Substitutions in a minibinder against PyrR

The binder covers a mostly helical surface of the bifunctional protein PyrR from a Myxococcales bacterium, where arginines and glutamates surround a small hydrophobic patch. All structures and binding effects described here, however believable, are computed and have not been measured.

Target sequence: MQLVNERILIDATALGRVVRRMAVETIEKSEGLDNLVLVGIHTGGVHLCERIANAIEEVEGERPNSGRIDITLYRDDAFLGLPRPVIGETRIPNDSIAGKTVVLVDDVLFTGRTVRAALNALLDFGRPSKILLAVLVDRGRRELPVQADIVGYNVTTGPMHVVEAELKESGGTDQVVLYKRRTDAQEGGA

Starting binder, 91 residues: MSSEENAGLTPAERERRQRRNDETRRRFIDFDEFWDFMEAGGAGLSDEEIVERVVEEAVRRMREKGLEVTEDDIRFIKRFARLMIRVFRRR

Backbone model:
């Protein structure tokens, strides 16, 4: 019933370097900042998106357009036994992604269901030239045919694993941690 | 053009299939090695010297894999190196 820290995937020192590499990759894959829009997926992707935007500004001298998107009402498991969903703020620059290169940002890529919901939600804002996906961690175990274009850290995980990005903005220590759920049969083990 | 795999492709599609894309080129550039090099004193070199070193390492890796190195490869690597240098120096 509890989570055991199995491994730190990205420690605080390495996180800054990883974000900067992701920023370089984002710049390289864009066709100029004018057409680039970063969109963070609530909630974990929003903080990462702002860090990537900051790093791009350091390099280019100009901040890229950025927004955020809430996917609560687009999830395929929405309202399953839930008393009331929590809905975050969706904000897209000029209310349009038409003709833009959108870089969708999330912290952890797992089943792909969050990304599918985000892609669906983006359709409300027009037809982009293309959409790229940037994630801090790809933990595998996809349930949909989704792949990221920019990945901070690749890991293969099992069914008892949980990956958490514990950023300072959310009260964490700037670490990405692999936890393992402890079963009744595994008492006292690591 | 004797392969069945080339059947039905336009000339432009065959040319694209034969050329290396930028995603493959990125695999020959190691950001962590670059960062370690810069922190260990490499940042004291001129940007041009740093770019030349990044190109040399990437070309060596490409040749180890048996790949011919093209002008497009070198152009991409130089551009990527300059981005990495800027992100290091402006951090």
């Amino acid at each position: 019933m509890q989570l055991v820290n199995e491994r730190i995937l990205i420690d605080a020192t390495a996180l800054g370097r990883v974000v900067r590499r992701m920023a370089v990759e984002t710049i390289e894959k864009s066709e100029g900042l004018d057409n680039l829009v970063l969109v963070g997926i609530h909630t974990g992707g929003v903080h990462l998106c702002e860090r990537i935007a900051n790093a791009i500004e350091e390099v280019e001298g100009e901040r890229p357009n950025s927004g955020r998107i809430d996917i609560t009402l687009y999830r395929d498991d929405a309202f399953l036994g839930l008393p009331r969903p929590v809905i975050g703020e969706t904000r897209i620059p000029n209310d349009s992604i038409a003709g833009k290169t959108v870089v969708l940002v999330d912290d952890v890529l797992f089943t792909g269901r969050t990304v599918r919901a985000a892609l669906n939600a983006l359709l409300d804002f027009g037809r982009p030239s293309k959409i790229l996906l940037a994630v801090l961690v790809d933990r595998g175990r996809r349930e949909l045919p989704v792949q990221a274009d920019i990945v901070g850290y690749n890991v293969t995980t099992g069914p008892m694993h949980v990956v958490e990005a514990e950023l300072k903005e959310s009260g964490g220590t700037d670490q990405v941690v692999l936890y393992k759920r402890r079963t009744d049969a595994q008492e006292g083990g690591a | 053009m004797s392969s069945e795999e080339n059947a039905g492709l336009t000339p432009a599609e065959r040319e694209r299939r034969q050329r290396r894309n930028d995603e493959t080129r990125r695999r020959f550039i190691d950001f962590d090695e670059f960062w370690d090099f810069m922190e260990a004193g490499g940042a004291g070199l001129s940007d041009e010297e740093i770019v030349e070193r990044v190109v040399e390492e990437a070309v060596r890796r490409m040749r180890e894999k048996g790949l011919e190195v093209t002008e497009d490869d070198i152009r991409f690597i130089k551009r990527f190196a300059r981005l990495m240098i800027r992100v290091f120096r402006r951090r």

Helix 2 of the binder faces the target's Arg17, Arg20 and Arg21. Helix 4 crosses the target's Val24, Ile27 and Val59, and helix 1 runs past its Glu28 and Lys29. Each mutant is made from the best design so far and compared with it.

Mutant 1. With Gln18Arg, the binder is expected to bind less tightly. Gln18, in helix 1, has no lasting contact with the target. The mutant cannot be placed reliably, so contacts do not explain the loss, and the starting design stays.

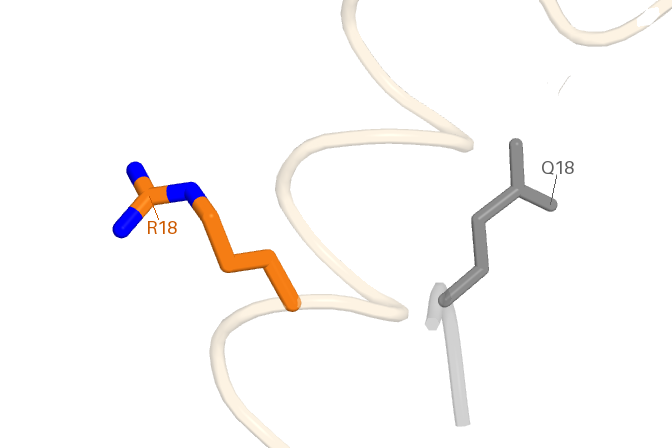
Gln18Arg overlaid on the earlier pose, with the old side chain gray, the new one orange and no target residue (blue in these close-ups) near enough to draw. Dashes in these pictures mark polar contacts in a single prediction; only those that persist from model to model count as bonds in the text.

Mutant 2. Predicted affinity after Ser46Pro stands below that of the starting design. Ser46 lies in a binder loop without steady target contact, and the mutant's placement is uncertain. Proline may restrict the loop unfavorably, but nothing at the interface shows this. The substitution is dropped.

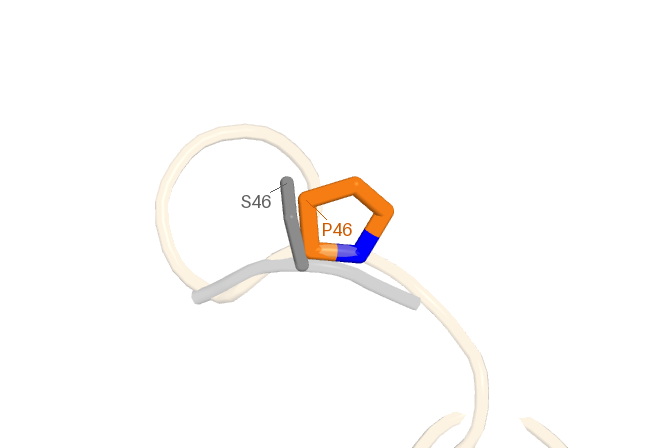
Ser46Pro overlaid on the earlier pose, with no target residue in range.

Mutant 3. The prediction for Phe31Tyr is that binding goes down. Phe31, in helix 2, rests against the target's Arg17, Arg20 and Arg21, whose long side chains offer surface to an aromatic ring. Tyrosine gives no dependable pose, perhaps because its hydroxyl fits poorly there. Phenylalanine stays.

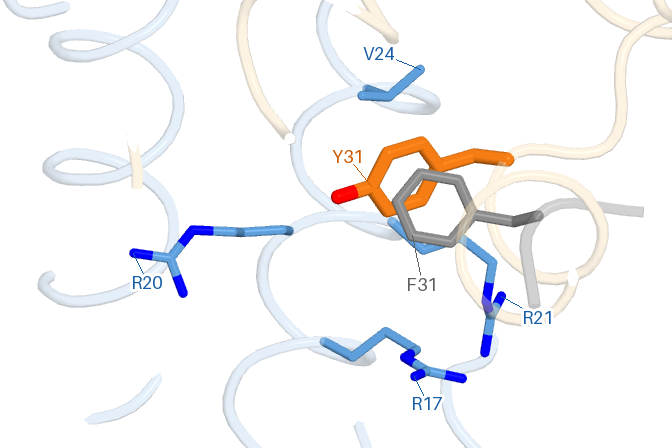
Phe31Tyr overlaid on the earlier pose, with target Arg17, Arg20, Arg21 and Val24.

Mutant 4. With Phe88Tyr, weaker binding is expected. Phe88 belongs to helix 4 but makes no consistent target contact. The mutant has no well-defined position on the target, which leaves the loss unexplained, and it is set aside.

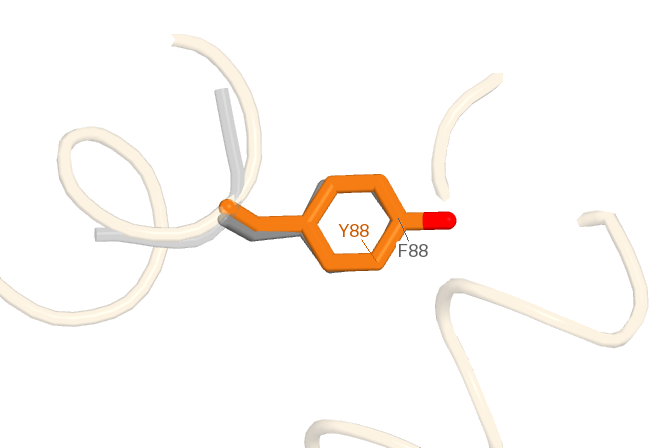
Phe88Tyr overlaid on the earlier pose, with no target residue nearby.

Mutant 5. Modelled affinity after Val87Ala stands far above that of the starting design. Val87, in helix 4, presses against the target's Arg20, Val24 and Val59, whereas alanine only grazes them. The branched valine may be too bulky for this spot, and a lone methyl group may let the helix settle better. This becomes the best design so far.

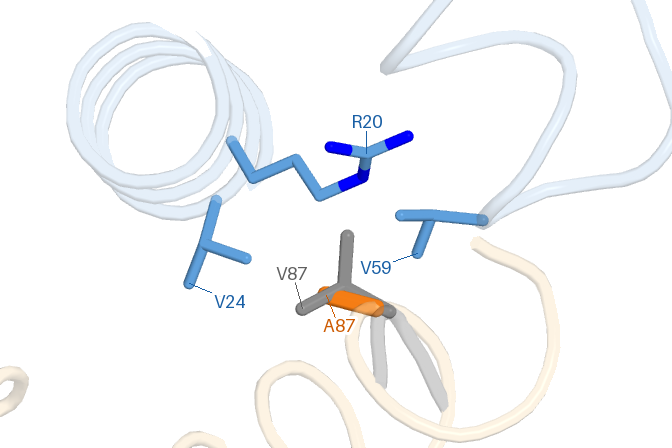
Val87Ala with target Arg20, Val24 and Val59.

Mutant 6. For Trp35Glu, computed binding is down. Trp35, in helix 2, lies against the target's Arg17 and Arg20. Glutamate forms salt bridges with both but packs only against Arg17. Exposed charge pairs apparently do not repay the loss of a broad ring, so tryptophan is retained.

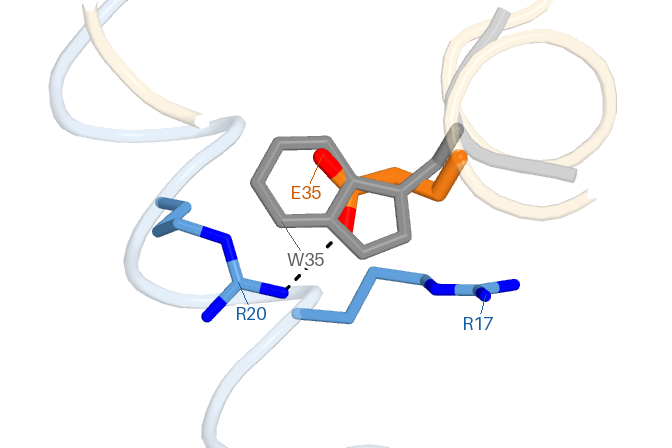
Trp35Glu with target Arg17 and Arg20.

Mutant 7. With Gln18Arg, now added to the Ala87 design, the binder is expected to bind more tightly. Where glutamine had no steady partner, arginine makes a salt bridge with the target's Glu31. This seems to outweigh new like-charge approaches of binder Glu15 to Glu31 and binder Arg19 to target Lys130. The contrast with mutant 1 suggests that the benefit depends on Ala87. Both substitutions are carried forward.

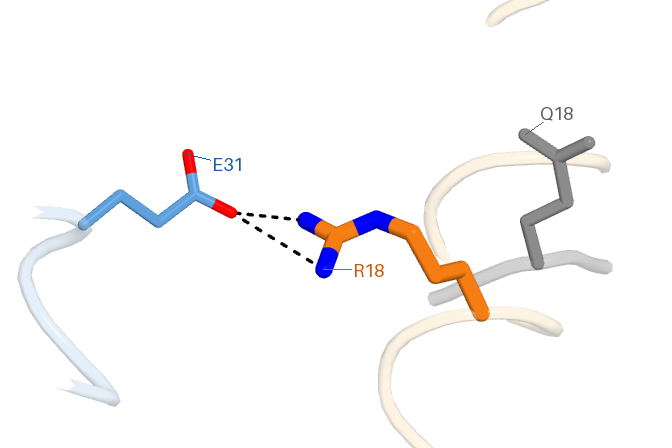
Gln18Arg with target Glu31.

Mutant 8. Predicted affinity after Phe31Tyr stands below that of the best design so far. Here Phe31 touches the target's Arg17, Arg20, Arg21 and Val24, while tyrosine keeps only Arg21 and Val24. The backbone of binder Ala87 and Arg90 gains hydrogen bonds to Arg20, and binder Arg86 loses its bond to the Val59 backbone. Reduced ring packing is the likely cost, and tyrosine is not kept.

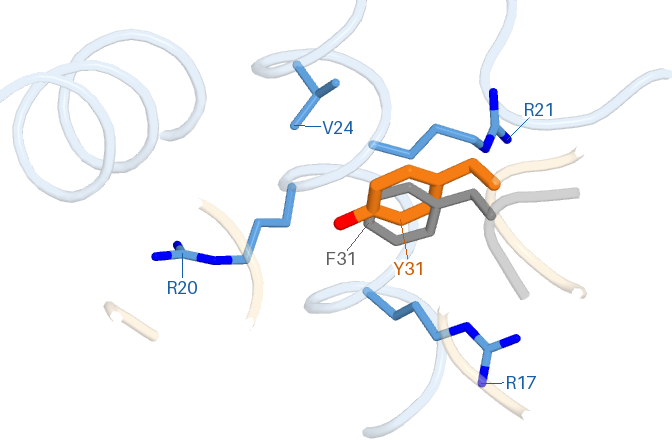
Phe31Tyr with target Arg17, Arg20, Arg21 and Val24.

Mutant 9. The forecast for Arg90Glu is that binding falls sharply. Arg90, in helix 4, lies along the target's Glu58 and Val59 and hydrogen-bonds to the Val59 backbone. The mutant adopts a different pose, in which glutamate just brushes target Leu80. A shorter, negative side chain probably cannot hold this acidic edge, so arginine stays.

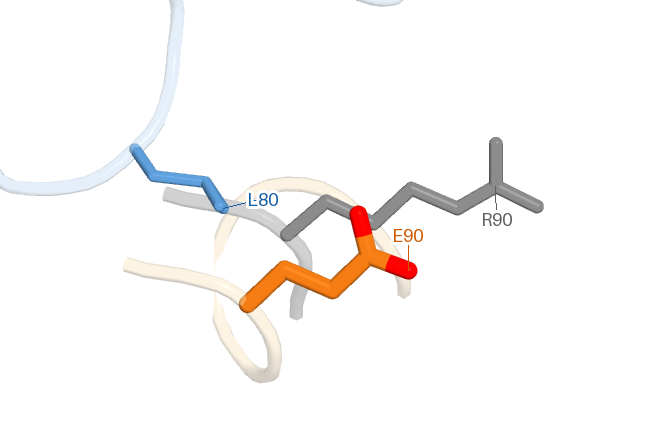
Arg90Glu with target Leu80, the old binder overlaid on the new pose.

Mutant 10. With Arg86Asp, the binder is expected to bind far less tightly. Arg86, a helical turn before Arg90, makes a salt bridge with the target's Glu60 and a hydrogen bond to the Val59 backbone. Aspartate finds no stable partner, and the pose changes. Reversing the charge plausibly turns attraction into repulsion, and the mutant is discarded.

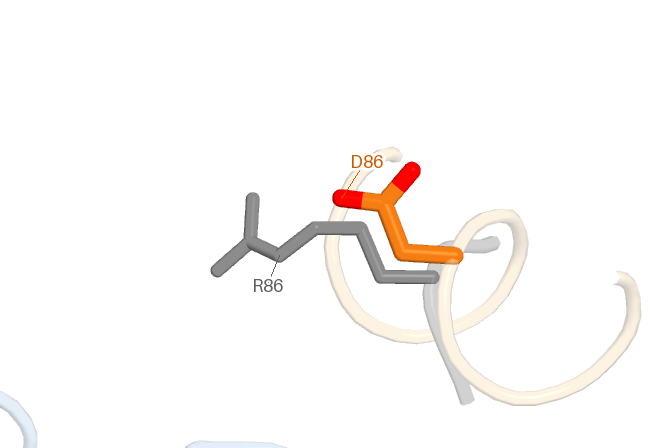
Arg86Asp, the old binder overlaid on the new pose, with no target residue in range.

Mutant 11. Computed affinity after Arg91Gln stands above that of the best design so far. Both side chains at this final loop position rest against the target's Arg20, but glutamine does so without a positive charge, which may relieve repulsion. The backbone of binder Ala87 and Arg90 gains hydrogen bonds to Arg20, while Arg86 loses its bond to target Val59. Mutant 8 shows the same exchange, so it alone does not ensure a gain. Gln91 joins Arg18 and Ala87.

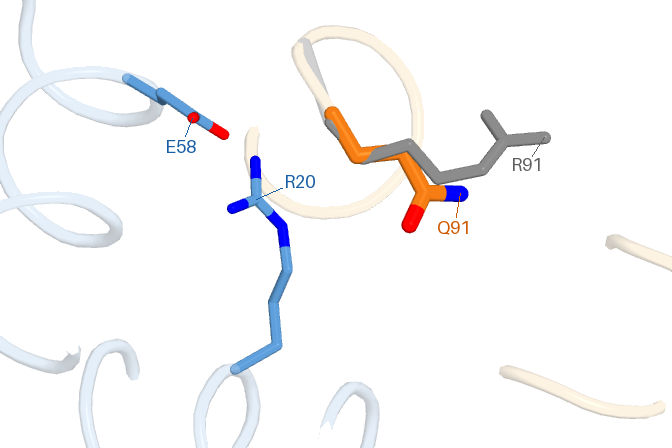
Arg91Gln with target Arg20 and Glu58.

Mutant 12. For Trp35Asp, predicted binding is far down. Like glutamate, aspartate forms salt bridges with the target's Arg17 and Arg20 but gives up the ring's packing against Arg20. Binder Phe31 also loses Arg17, and the backbone bonds to Arg20 disappear. Binder Arg79 gains a salt bridge to target Glu28 and Gln91 a hydrogen bond to Arg20, apparently too little to compensate. Tryptophan stays.

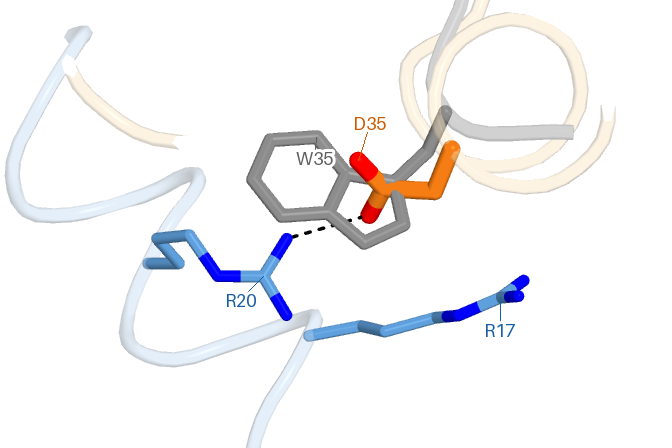
Trp35Asp with target Arg17 and Arg20.

Mutant 13. With Phe31His, much weaker binding is expected. Phenylalanine spans the target's Arg17, Arg20, Arg21 and Val24, whereas the histidine mutant cannot be positioned with confidence. A smaller, more polar ring may fill this site poorly, and it is not adopted.

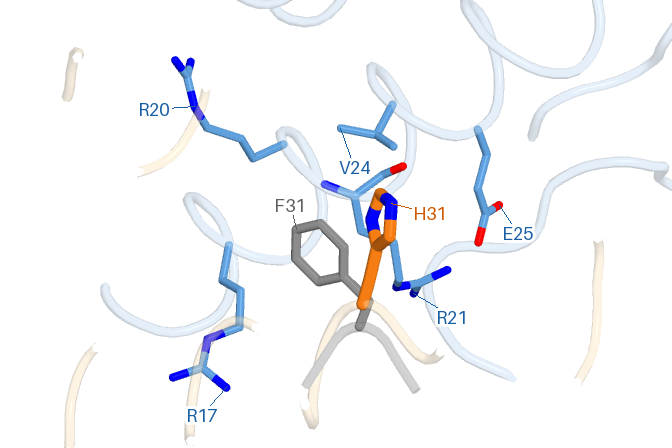
Phe31His overlaid on the earlier pose, with target Arg17, Arg20, Arg21, Val24 and Glu25.

Mutant 14. Modelled affinity after Phe31Tyr, this time alongside Gln91, stands below that of the best design so far. The ring again keeps the target's Arg21 and Val24 but loses Arg17 and Arg20. The recurring loss suggests that the hydroxyl itself is the problem, and Phe31 remains.

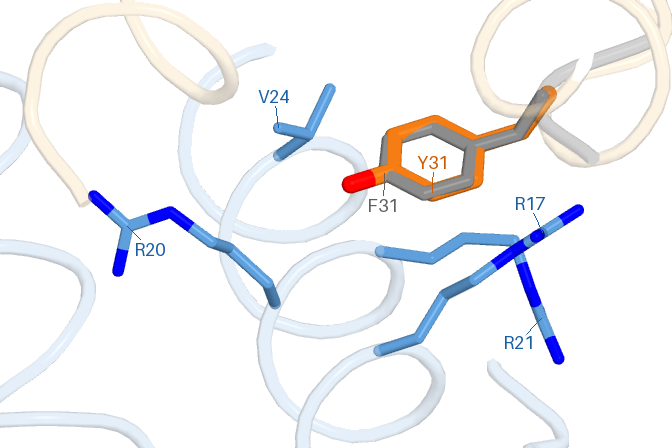
Phe31Tyr with target Arg17, Arg20, Arg21 and Val24.

Mutant 15. The prediction for Gln91Tyr is a steep fall in binding. Glutamine sits against the target's Arg20, but tyrosine yields no trustworthy pose. Its large, rigid ring may crowd the end of the binder, though no contacts confirm this. Glutamine is kept.

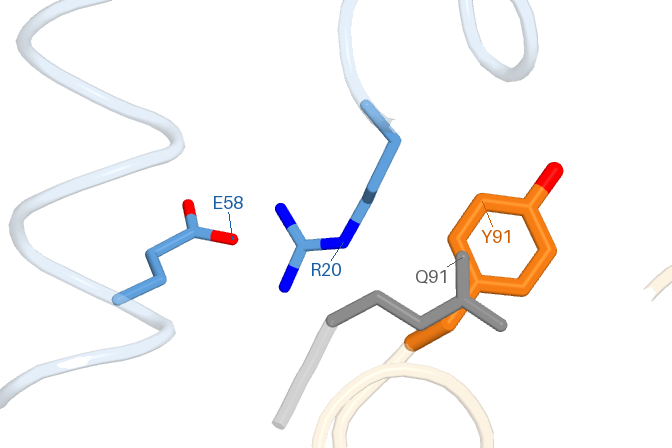
Gln91Tyr overlaid on the earlier pose, with target Arg20 and Glu58.

Mutant 16. With Phe80Glu, the binder is expected to bind about as tightly. Phe80, in helix 4, lies against the target's Val24 and Glu28; glutamate loses that packing and puts a like charge near Glu28. Elsewhere, binder Arg18 leaves target Glu31 and approaches the positive Lys130. However, binder Asn6 and the Met1 backbone gain hydrogen bonds to Glu31 and Glu28 respectively, and binder Glu15 and Asp22 no longer sit near those acids. These shifts may cancel out, and the best design so far is unchanged.

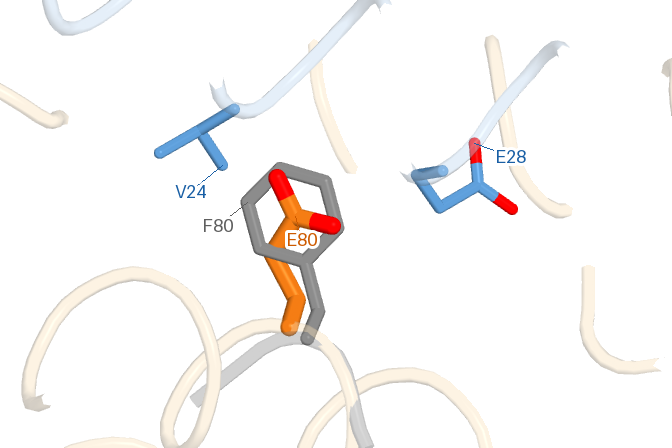
Phe80Glu with target Val24 and Glu28.

Mutant 17. Predicted affinity after Phe31Lys stands far below that of the best design so far. Lysine removes the ring that lies against the target's Arg17, Arg20, Arg21 and Val24, and no reliable pose emerges. A positive charge among arginines is probably repelled, and the substitution is dropped.

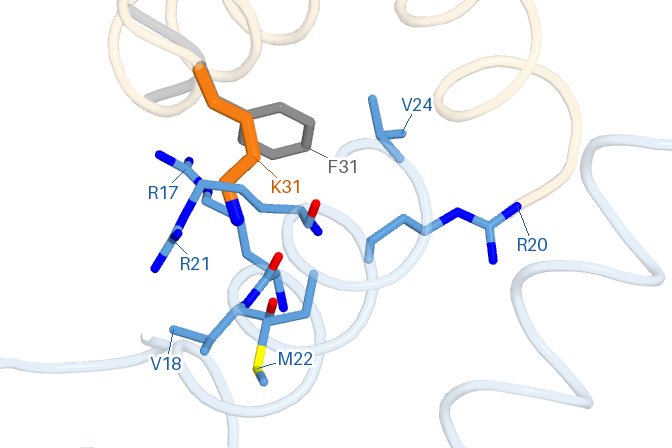
Phe31Lys overlaid on the earlier pose, with target Arg17, Val18, Arg20, Arg21, Met22 and Val24.

The best design overall is mutant 11, which carries Gln18Arg, Val87Ala and Arg91Gln. Its interface is modelled with confidence, and it is predicted to bind far better than the starting design.

Final binder: MSSEENAGLTPAERERRRRRNDETRRRFIDFDEFWDFMEAGGAGLSDEEIVERVVEEAVRRMREKGLEVTEDDIRFIKRFARLMIRAFRRQ

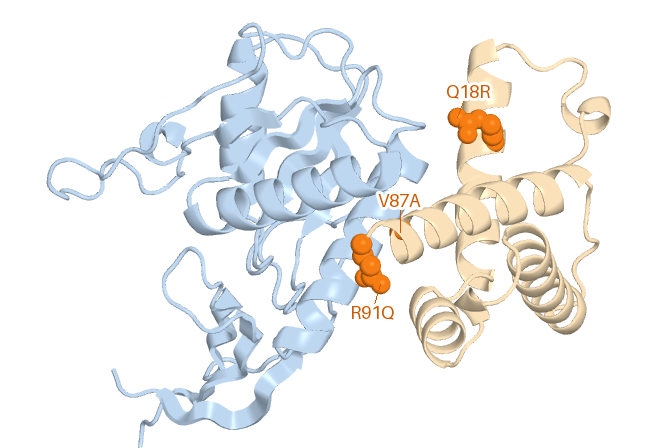
The final complex, with the target pale blue, the binder pale orange and the side chains that differ from the start as orange spheres.

Against the target's arginine cluster, the predictions favor aromatic rings at binder positions 31 and 35. Avoid tyrosine, histidine or lysine in place of Phe31, and acids in place of Trp35, even though those acids form salt bridges. Binder Asp32, Asp36 and Glu39 already pair with target Arg17, although their importance is untested.

Over the hydrophobic patch, the predictions favor a small alanine rather than valine at binder position 87. Nearby, binder Phe76, Phe80 and Leu83 supply packing, though Phe80 appears replaceable. At position 91, beside target Arg20, neutral glutamine is preferred to both arginine and bulky tyrosine.

At the acidic edges, the predictions favor arginine: at binder positions 86 and 90, facing target Glu58, Val59 and Glu60, and at position 18, facing Glu31, provided Ala87 is present. Acids at 86 or 90 should be avoided, since each is predicted to displace the binder and greatly weaken binding.